Student: The target is the bacterial ribonuclease VapC: MSRAVLDASALLALLNQEVGAEKVAPFLADAAISTVNLAEVVTRLALAGMPESAIREVLNVLPLETVLFDVEQSIEVGLLAPATRPSGLSLGDRVCLVLARRLDATAVTADQAWADIDAGVSVKLIR

The starting nanobody, numbered sequentially, is: QVQLVESGGGLVQPGGSLRLSCAASGSSSLVLKMGWYRQAPGEQRESVASMGLLGRSNYADSVKGRFTISRDNAKNTVALQMNSLKPEDTAVYYCHALVLAGFEFANYWGQGTQVTVSS

In silico complex, binder last:
């Protein structure tokens, strides 16, 4: 398996056992996630009523490398907006793509809008 | 390794109620889904109710409106409130957990508890 970067939708599909969850698990052996996309996941857990202690345990058990979002990534994310605007990709989506490009990794997502993006990054759709 | 400890079950009259409870314990692992299956003599084991980490529940059609599943993610426990019980609900009920252990899914089962609905 090549190295992977997960967006929030892919990780949530795994955690919530949505369609495609089984395609995410094999990537976990060498997977990373940006702290921005991790914040999106934590937001969804909190809105579902999960208390802080349970959220911290989930993060502690997940075998993912978390990568801090920094100024250079911020610039790259902003510069990617013109090319991705027609497809409607969010800020978080562009964060995931930038990290995947920086790590020479596959971006793993549940969002079919990524199928036609020409961002110089391999994309795996889990559904 | 995850261990499932069940409680509840027993003999009850038609129209009665029971509450099953199950706790998952063990090594650091992520319990993605917990739920209940049942098996009556001569029948295949069937899913009764389940609940995912984010609170998504699923019920068999035969129990909708009568059974309620709940889950406490902090304690990794699941409960099944069974109301308006019918003789057709008589079965061995098994706690089930779907666990992410390292990079793989694993299924864990309780030993089962008998529920008997009879006058």
């Amino acid at each position: 398996m090549s190295r992977a970067v997960l967006d929030a939708s892919a990780l949530l599909a795994l955690l919530n056992q949505e369609v495609g969850a089984e395609k995410v698990a094999p990537f976990l052996a060498d997977a990373a996630i940006s702290t921005v996309n991790l914040a999106e996941v934590v937001t969804r857990l909190a809105l579902a009523g999960m208390p802080e202690s349970a959220i911290r345990e989930v993060l502690n058990v997940l075998p993912l490398e978390t990568v801090l979002f920094d100024v250079e990534q911020s610039i790259e994310v902003g510069l990617l907006a013109p090319a991705t605007r027609p497809s409607g990709l969010s800020l978080g989506d562009r964060v995931c793509l930038v990290l995947a490009r920086r790590l020479d990794a596959t971006a793993v997502t549940a969002d079919q809008a990524w199928a036609d993006i020409d961002a110089g990054v391999s994309v795996k759709l889990i559904r | 390794q995850v261990q499932l400890v069940e409680s509840g079950g027993g003999l009850v009259q038609p129209g009665g109620s029971l509450r099953l409870s199950c706790a998952a314990s063990g090594s650091s692992s992520l319990v993605l889904k917990m739920g209940w299956y049942r098996q009556a003599p001569g029948e295949q084991r069937e899913s009764v109710a389940s609940m995912g980490l984010l609170g998504r529940s699923n019920y068999a059609d035969s129990v909708k409106g009568r059974f309620t599943i709940s889950r406490d993610n902090a304690k990794n426990t699941v409960a099944l409130q069974m109301n308006s019980l019918k003789p057709e609900d008589t079965a061995v009920y098994y706690c089930h957990a779907l666990v992410l252990a390292g990079f793989e899914f694993a299924n864990y089962w309780g030993q089962g508890t008998q529920v008997t609905v009879s006058s």

All structures and binding effects here are computed, not measured.

What does G102->I + F103->A do in the binder's CDR3?

Tutor: The design ranks lower than the start, which remains the template. F103 lies against the target's L28, A29 and P63, while alanine reaches only P63, and I102 finds no steady partner. Lost hydrophobic contact may contribute, but the two mutations cannot be separated.

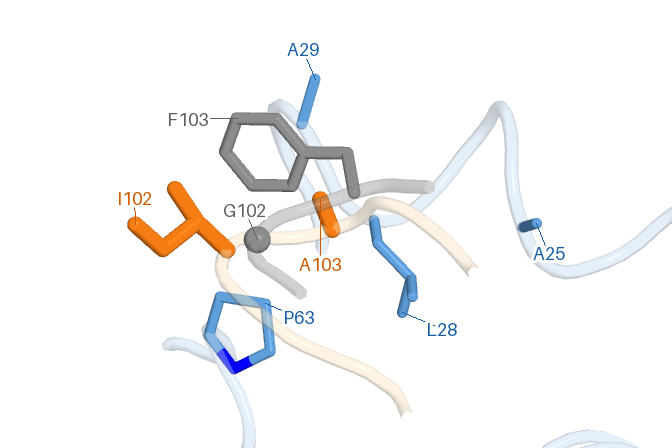
G102->I + F103->A near the target's A25, L28, A29 and P63, with old side chains gray, new ones orange and target residues blue. Here and below, any dashes link polar atoms that lie close in one sampled model; only those that persist from model to model count as bonds in the text.

Student: What about F105->L, also in CDR3?

Tutor: Computed binding goes up, and this becomes the template. Leucine keeps the ring's contact with the target's A25 but gives up L14. Meanwhile the binder's L32 picks up L14, and its L54 gains the target's L15. A smaller hydrophobic side chain may let the other loops settle closer.

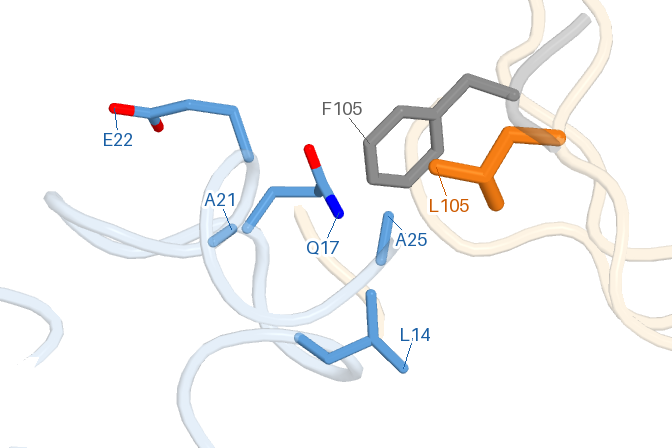
F105->L with the target's L14, Q17, A21, E22 and A25.

Student: How does K33->T + F103->S fare?

Tutor: It is disfavored by the calculation. In CDR1, K33 rests against the target's Q17, which threonine hardly reaches. S103 keeps only L28 of the ring's three target partners. The binder's L32 also loses the target's L14, and L54 loses L15 and R44. Either mutation could be responsible.

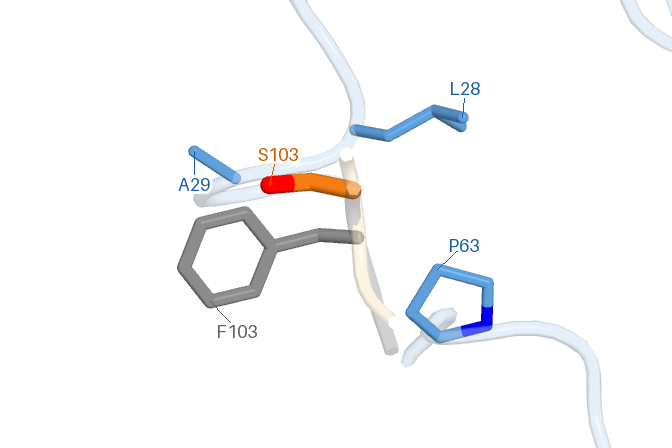
F103->S with the target's L28, A29 and P63.

Student: And L30->I + L54->I, in CDR1 and CDR2?

Tutor: That design is predicted to bind more weakly. I30 adds the target's L62 to its contacts with V58 and V61, but I54 drops the target's L15 and R44. The binder's L32 and L105 lose contacts too. Isoleucine branches closer to the backbone than leucine, a shape that may suit these two sites differently.

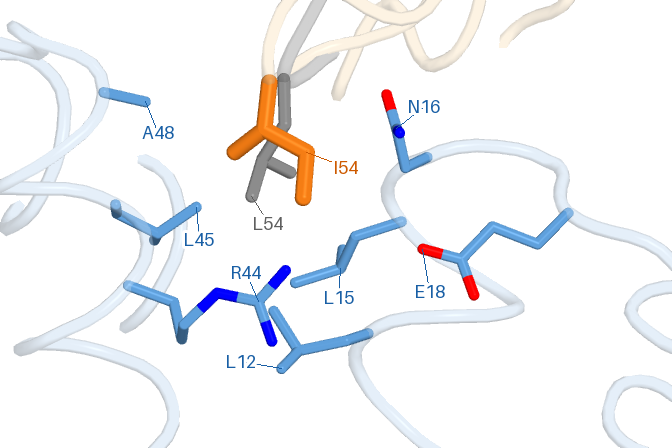
L54->I among the target's L12, L15, N16, E18, R44, L45 and A48.

Student: What happens with K33->G alone?

Tutor: Computed binding goes down. Glycine has no side chain to lay against the target's Q17, and the binder's L98 loses that partner as well. Lysine's long carbon chain probably helps hold this small cluster together.

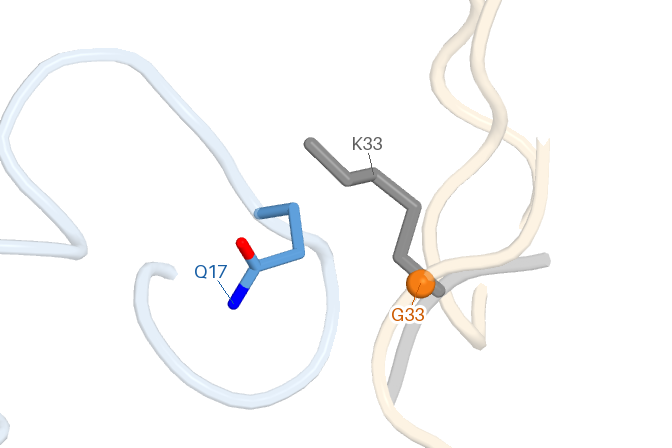
K33->G beside the target's Q17.

Student: What about L32->F + R56->I?

Tutor: It ranks far lower, with no reliable binding pose. In the template, CDR1's L32 sits against the target's L14 and L15. CDR2's R56 hydrogen-bonds to the target's N16 and the Q17 backbone, and leans on E18. A ring might crowd the first site, and isoleucine lacks arginine's reach and polar tip, but both explanations are guesses.

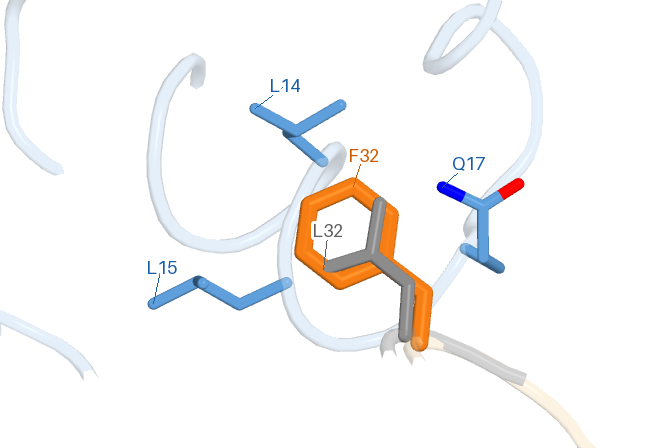
L32->F with the target's L14, L15 and Q17.

Student: How does G52->N do in CDR2?

Tutor: It is strongly disfavored by the calculation, and the model cannot place the binder with confidence. G52 only grazes the target's L15 and N16. There may be too little room for asparagine so close to that helix.

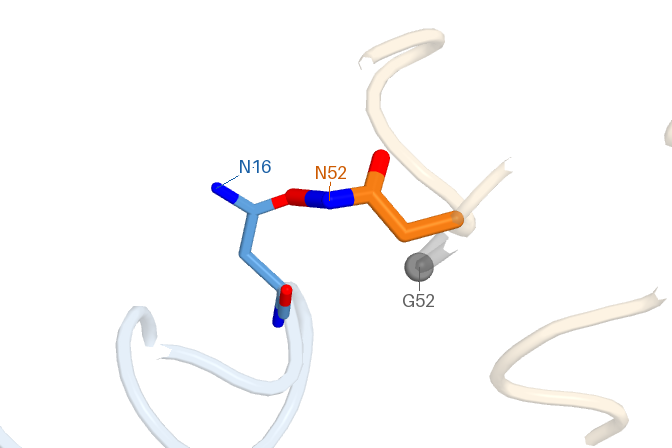
G52->N beside the target's N16.

Student: What if L30->I + F103->S are combined?

Tutor: The pair is predicted to bind more tightly and joins L105 in the template. I30 extends from the target's V58 and V61 to L62, covering more of a hydrophobic patch. S103 keeps the target's L28 while giving up A29 and P63, so the ring is dispensable here. Neither mutation can take sole credit, although their earlier partners now look more suspect.

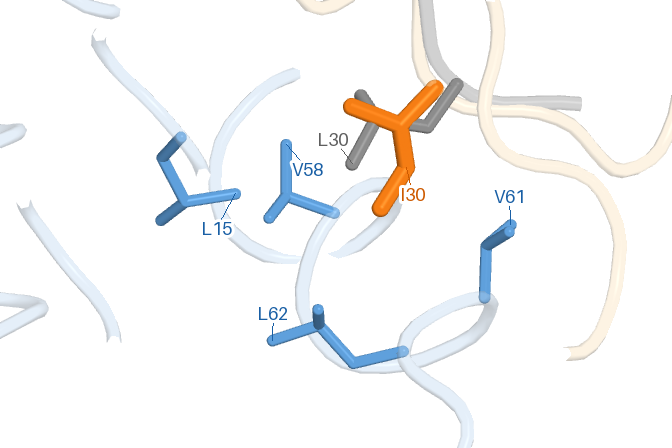
L30->I with the target's L15, V58, V61 and L62.

Student: And L54->I by itself?

Tutor: It ranks lower. Isoleucine keeps the target's N16, L45 and A48 but loses L12, L15 and R44. Backbone hydrogen bonds also disappear, from the binder's L53 to the target's L15 and from G55 and R56 to N16. Leucine's shape seems to both fill this pocket and position CDR2.

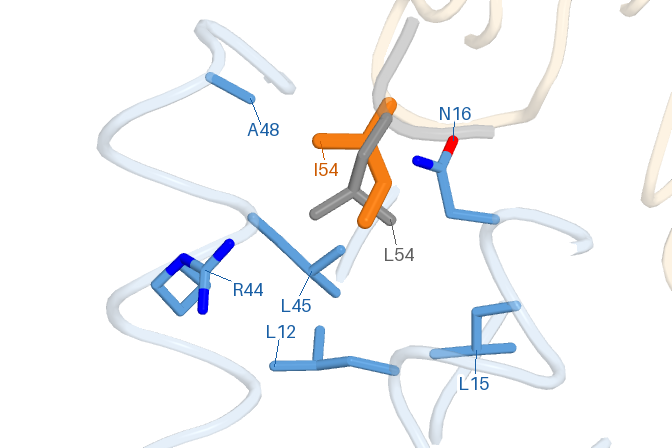
L54->I among the target's L12, L15, N16, R44, L45 and A48.

Student: What does L100->N + L105->V do in CDR3?

Tutor: Computed binding drops sharply, and no dependable pose emerges. The template's leucines rest on the target's L28 and A25, respectively, both on a helix. Asparagine is polar and valine is shorter, so either could be a poor match for that nonpolar surface.

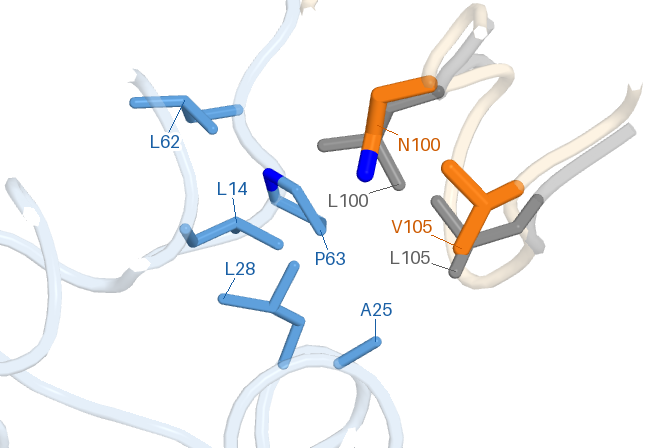
L100->N + L105->V near the target's L14, A25, L28, L62 and P63.

Student: How about S28->K + S29->N in CDR1?

Tutor: The calculation disfavors it. Before and after, position 28 just brushes the target's E57 and V61, and position 29 brushes V61. Lysine forms no salt bridge with E57, and the contacts do not explain the decline.

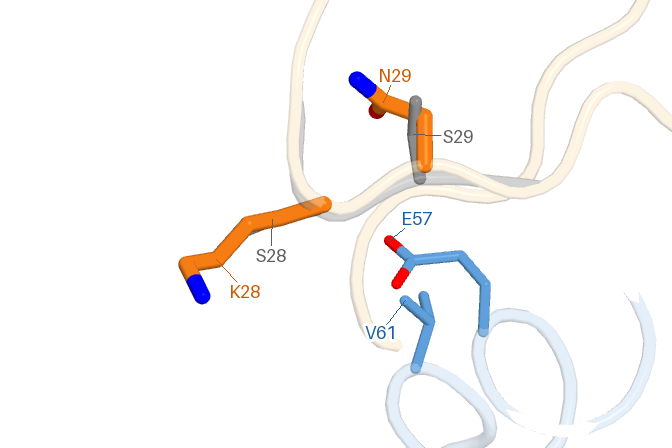
S28->K + S29->N near the target's E57 and V61.

Student: And L100->Q + L105->I?

Tutor: That design is predicted to bind much more weakly. Q100 only skims the target's L28, and I105 only skims A25, where both leucines make firm contact. The binder's S103 loses L28 too, and L54 loses the target's R44. Again a polar residue at 100 comes with a beta-branched one at 105, so their effects stay entangled.

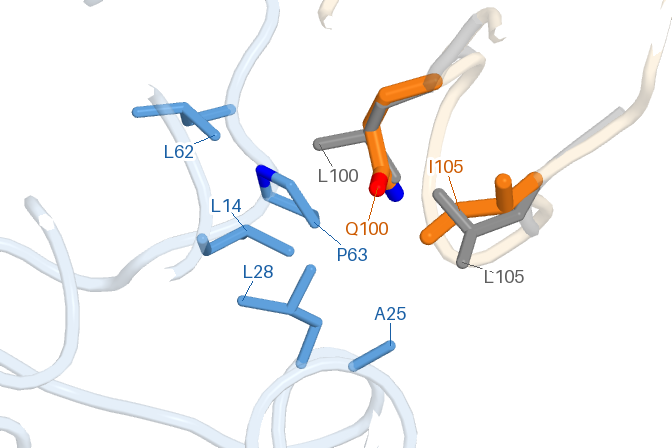
L100->Q + L105->I near the target's L14, A25, L28, L62 and P63.

Student: What does K33->T do on its own?

Tutor: It ranks far lower. Threonine scarcely meets the target's Q17, and the binder's L54 loses the target's L12. Together with the glycine result, this suggests that position 33 needs length, although these few changes do not account for so large a drop.

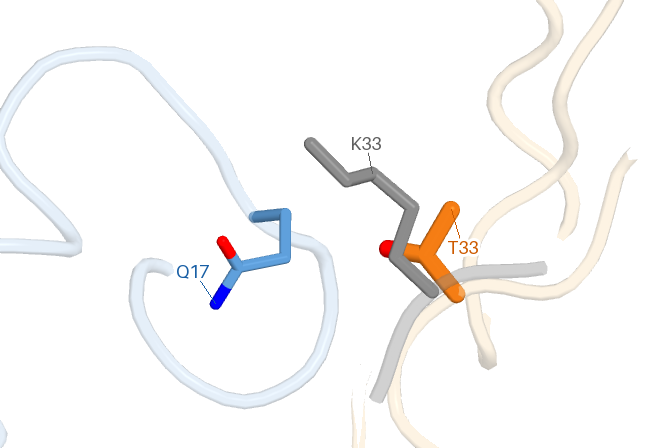
K33->T beside the target's Q17.

Student: What about S29->D + I30->M?

Tutor: Computed binding goes down steeply. M30 keeps the target's V58, V61 and L62 and adds L15, while D29 has no lasting contact. In CDR2, L53 loses a backbone hydrogen bond to the target's N16, and L54 loses L12 and R44. A change in CDR1 may thus unsettle the neighboring loop, despite gaining a contact locally.

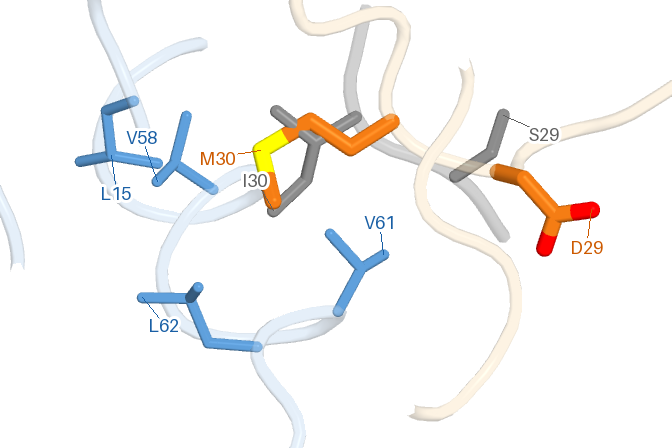
S29->D + I30->M near the target's L15, V58, V61 and L62.

Student: How does S28->D + G52->A fare?

Tutor: It is favored by the calculation, and both mutations enter the template. A52 now sits against the target's N16, so a methyl group seems to fit where asparagine may not. D28, like serine, stays at the fringe of the target's E57 and V61. The gain comes even though the binder's L53 loses its hydrogen bonds to the target's L15 and N16, and L54 loses L12. Alanine offers the more visible explanation, but it is not tested alone.

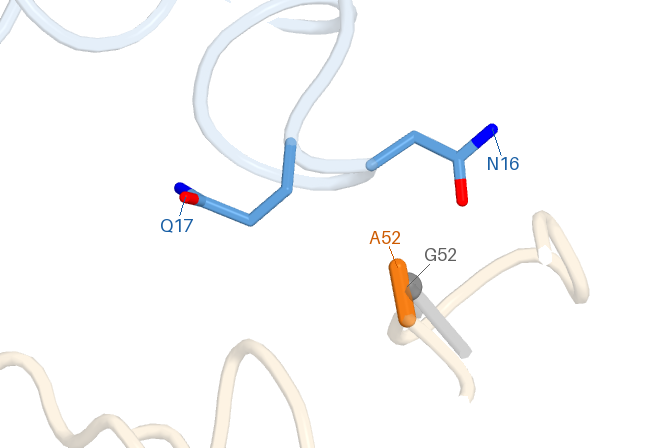
G52->A beside the target's N16 and Q17.

Student: And L98->P in CDR3?

Tutor: It is predicted to bind more weakly. Proline largely gives up leucine's contact with the target's Q17, and the binder's R56 comes away from the target's E18. Its short, rigid ring probably covers that loop less well and may distort the binder's backbone.

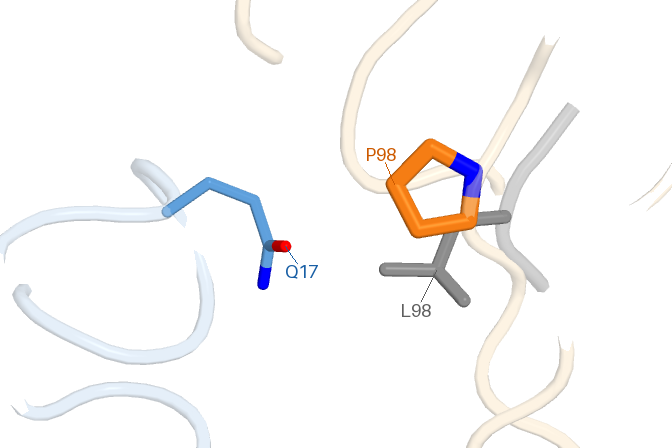
L98->P beside the target's Q17.

Student: What happens with L54->Q + G55->R?

Tutor: The design ranks far lower, and its pose is too uncertain to read. In the template, L54 nestles among the target's L15, N16, L45 and A48, and both positions hydrogen-bond to N16 through their backbones. Glutamine may suit that largely hydrophobic pocket poorly, or arginine may disrupt a turn that needs glycine.

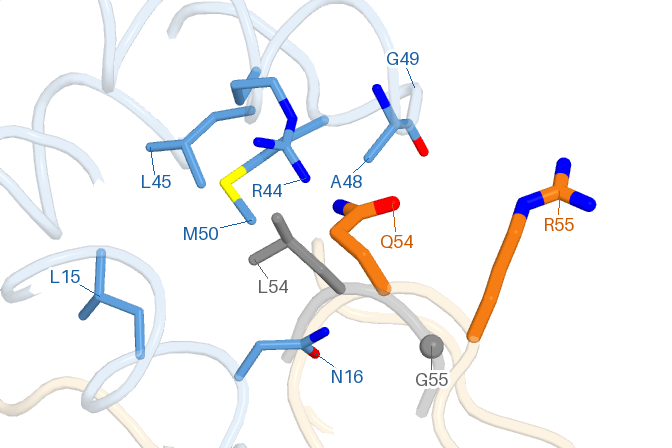
L54->Q + G55->R laid onto the template's pose, with the target's L15, N16, R44, L45, A48, G49 and M50.

Student: Which design comes out best overall?

Tutor: The one carrying S28->D + L30->I + G52->A + F103->S + F105->L. It ranks far higher than the start, with a confidently predicted interface.

Its sequence is: QVQLVESGGGLVQPGGSLRLSCAASGSDSIVLKMGWYRQAPGEQRESVASMALLGRSNYADSVKGRFTISRDNAKNTVALQMNSLKPEDTAVYYCHALVLAGSELANYWGQGTQVTVSS

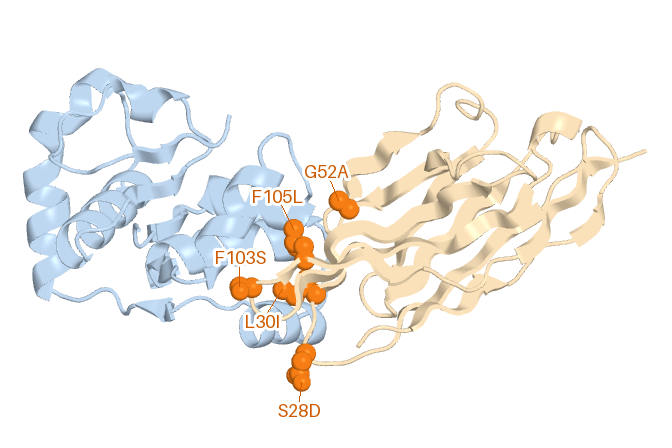
The whole final complex, with the target pale blue, the binder pale orange and side chains that differ from the start as orange spheres.

Student: So what does this target want from a binder?

Tutor: The predictions favor aliphatic side chains on its hydrophobic patches. The binder's I30 covers the target's V58, V61 and L62, and L54 fills the pocket by L15, L45 and A48. The binder's L32 and L53 also meet L15, while L53 and framework N73 touch the target's M50. In CDR3, leucines at 100 and 105 suit the target's L28 and A25, and serine can suffice at 103.

Around the target's N16, Q17 and E18, the calculation favors a small residue at binder position 52, backbone hydrogen bonds from L54 and G55, and the reach of K33, R56 and L98.

The clearest things to avoid are shortening K33, asparagine at 52, isoleucine at 54 and proline at 98. Polar residues at 54 or 100, a ring at 32, methionine at 30 and beta-branching at 105 are disfavored only alongside other mutations, so those warnings are less certain.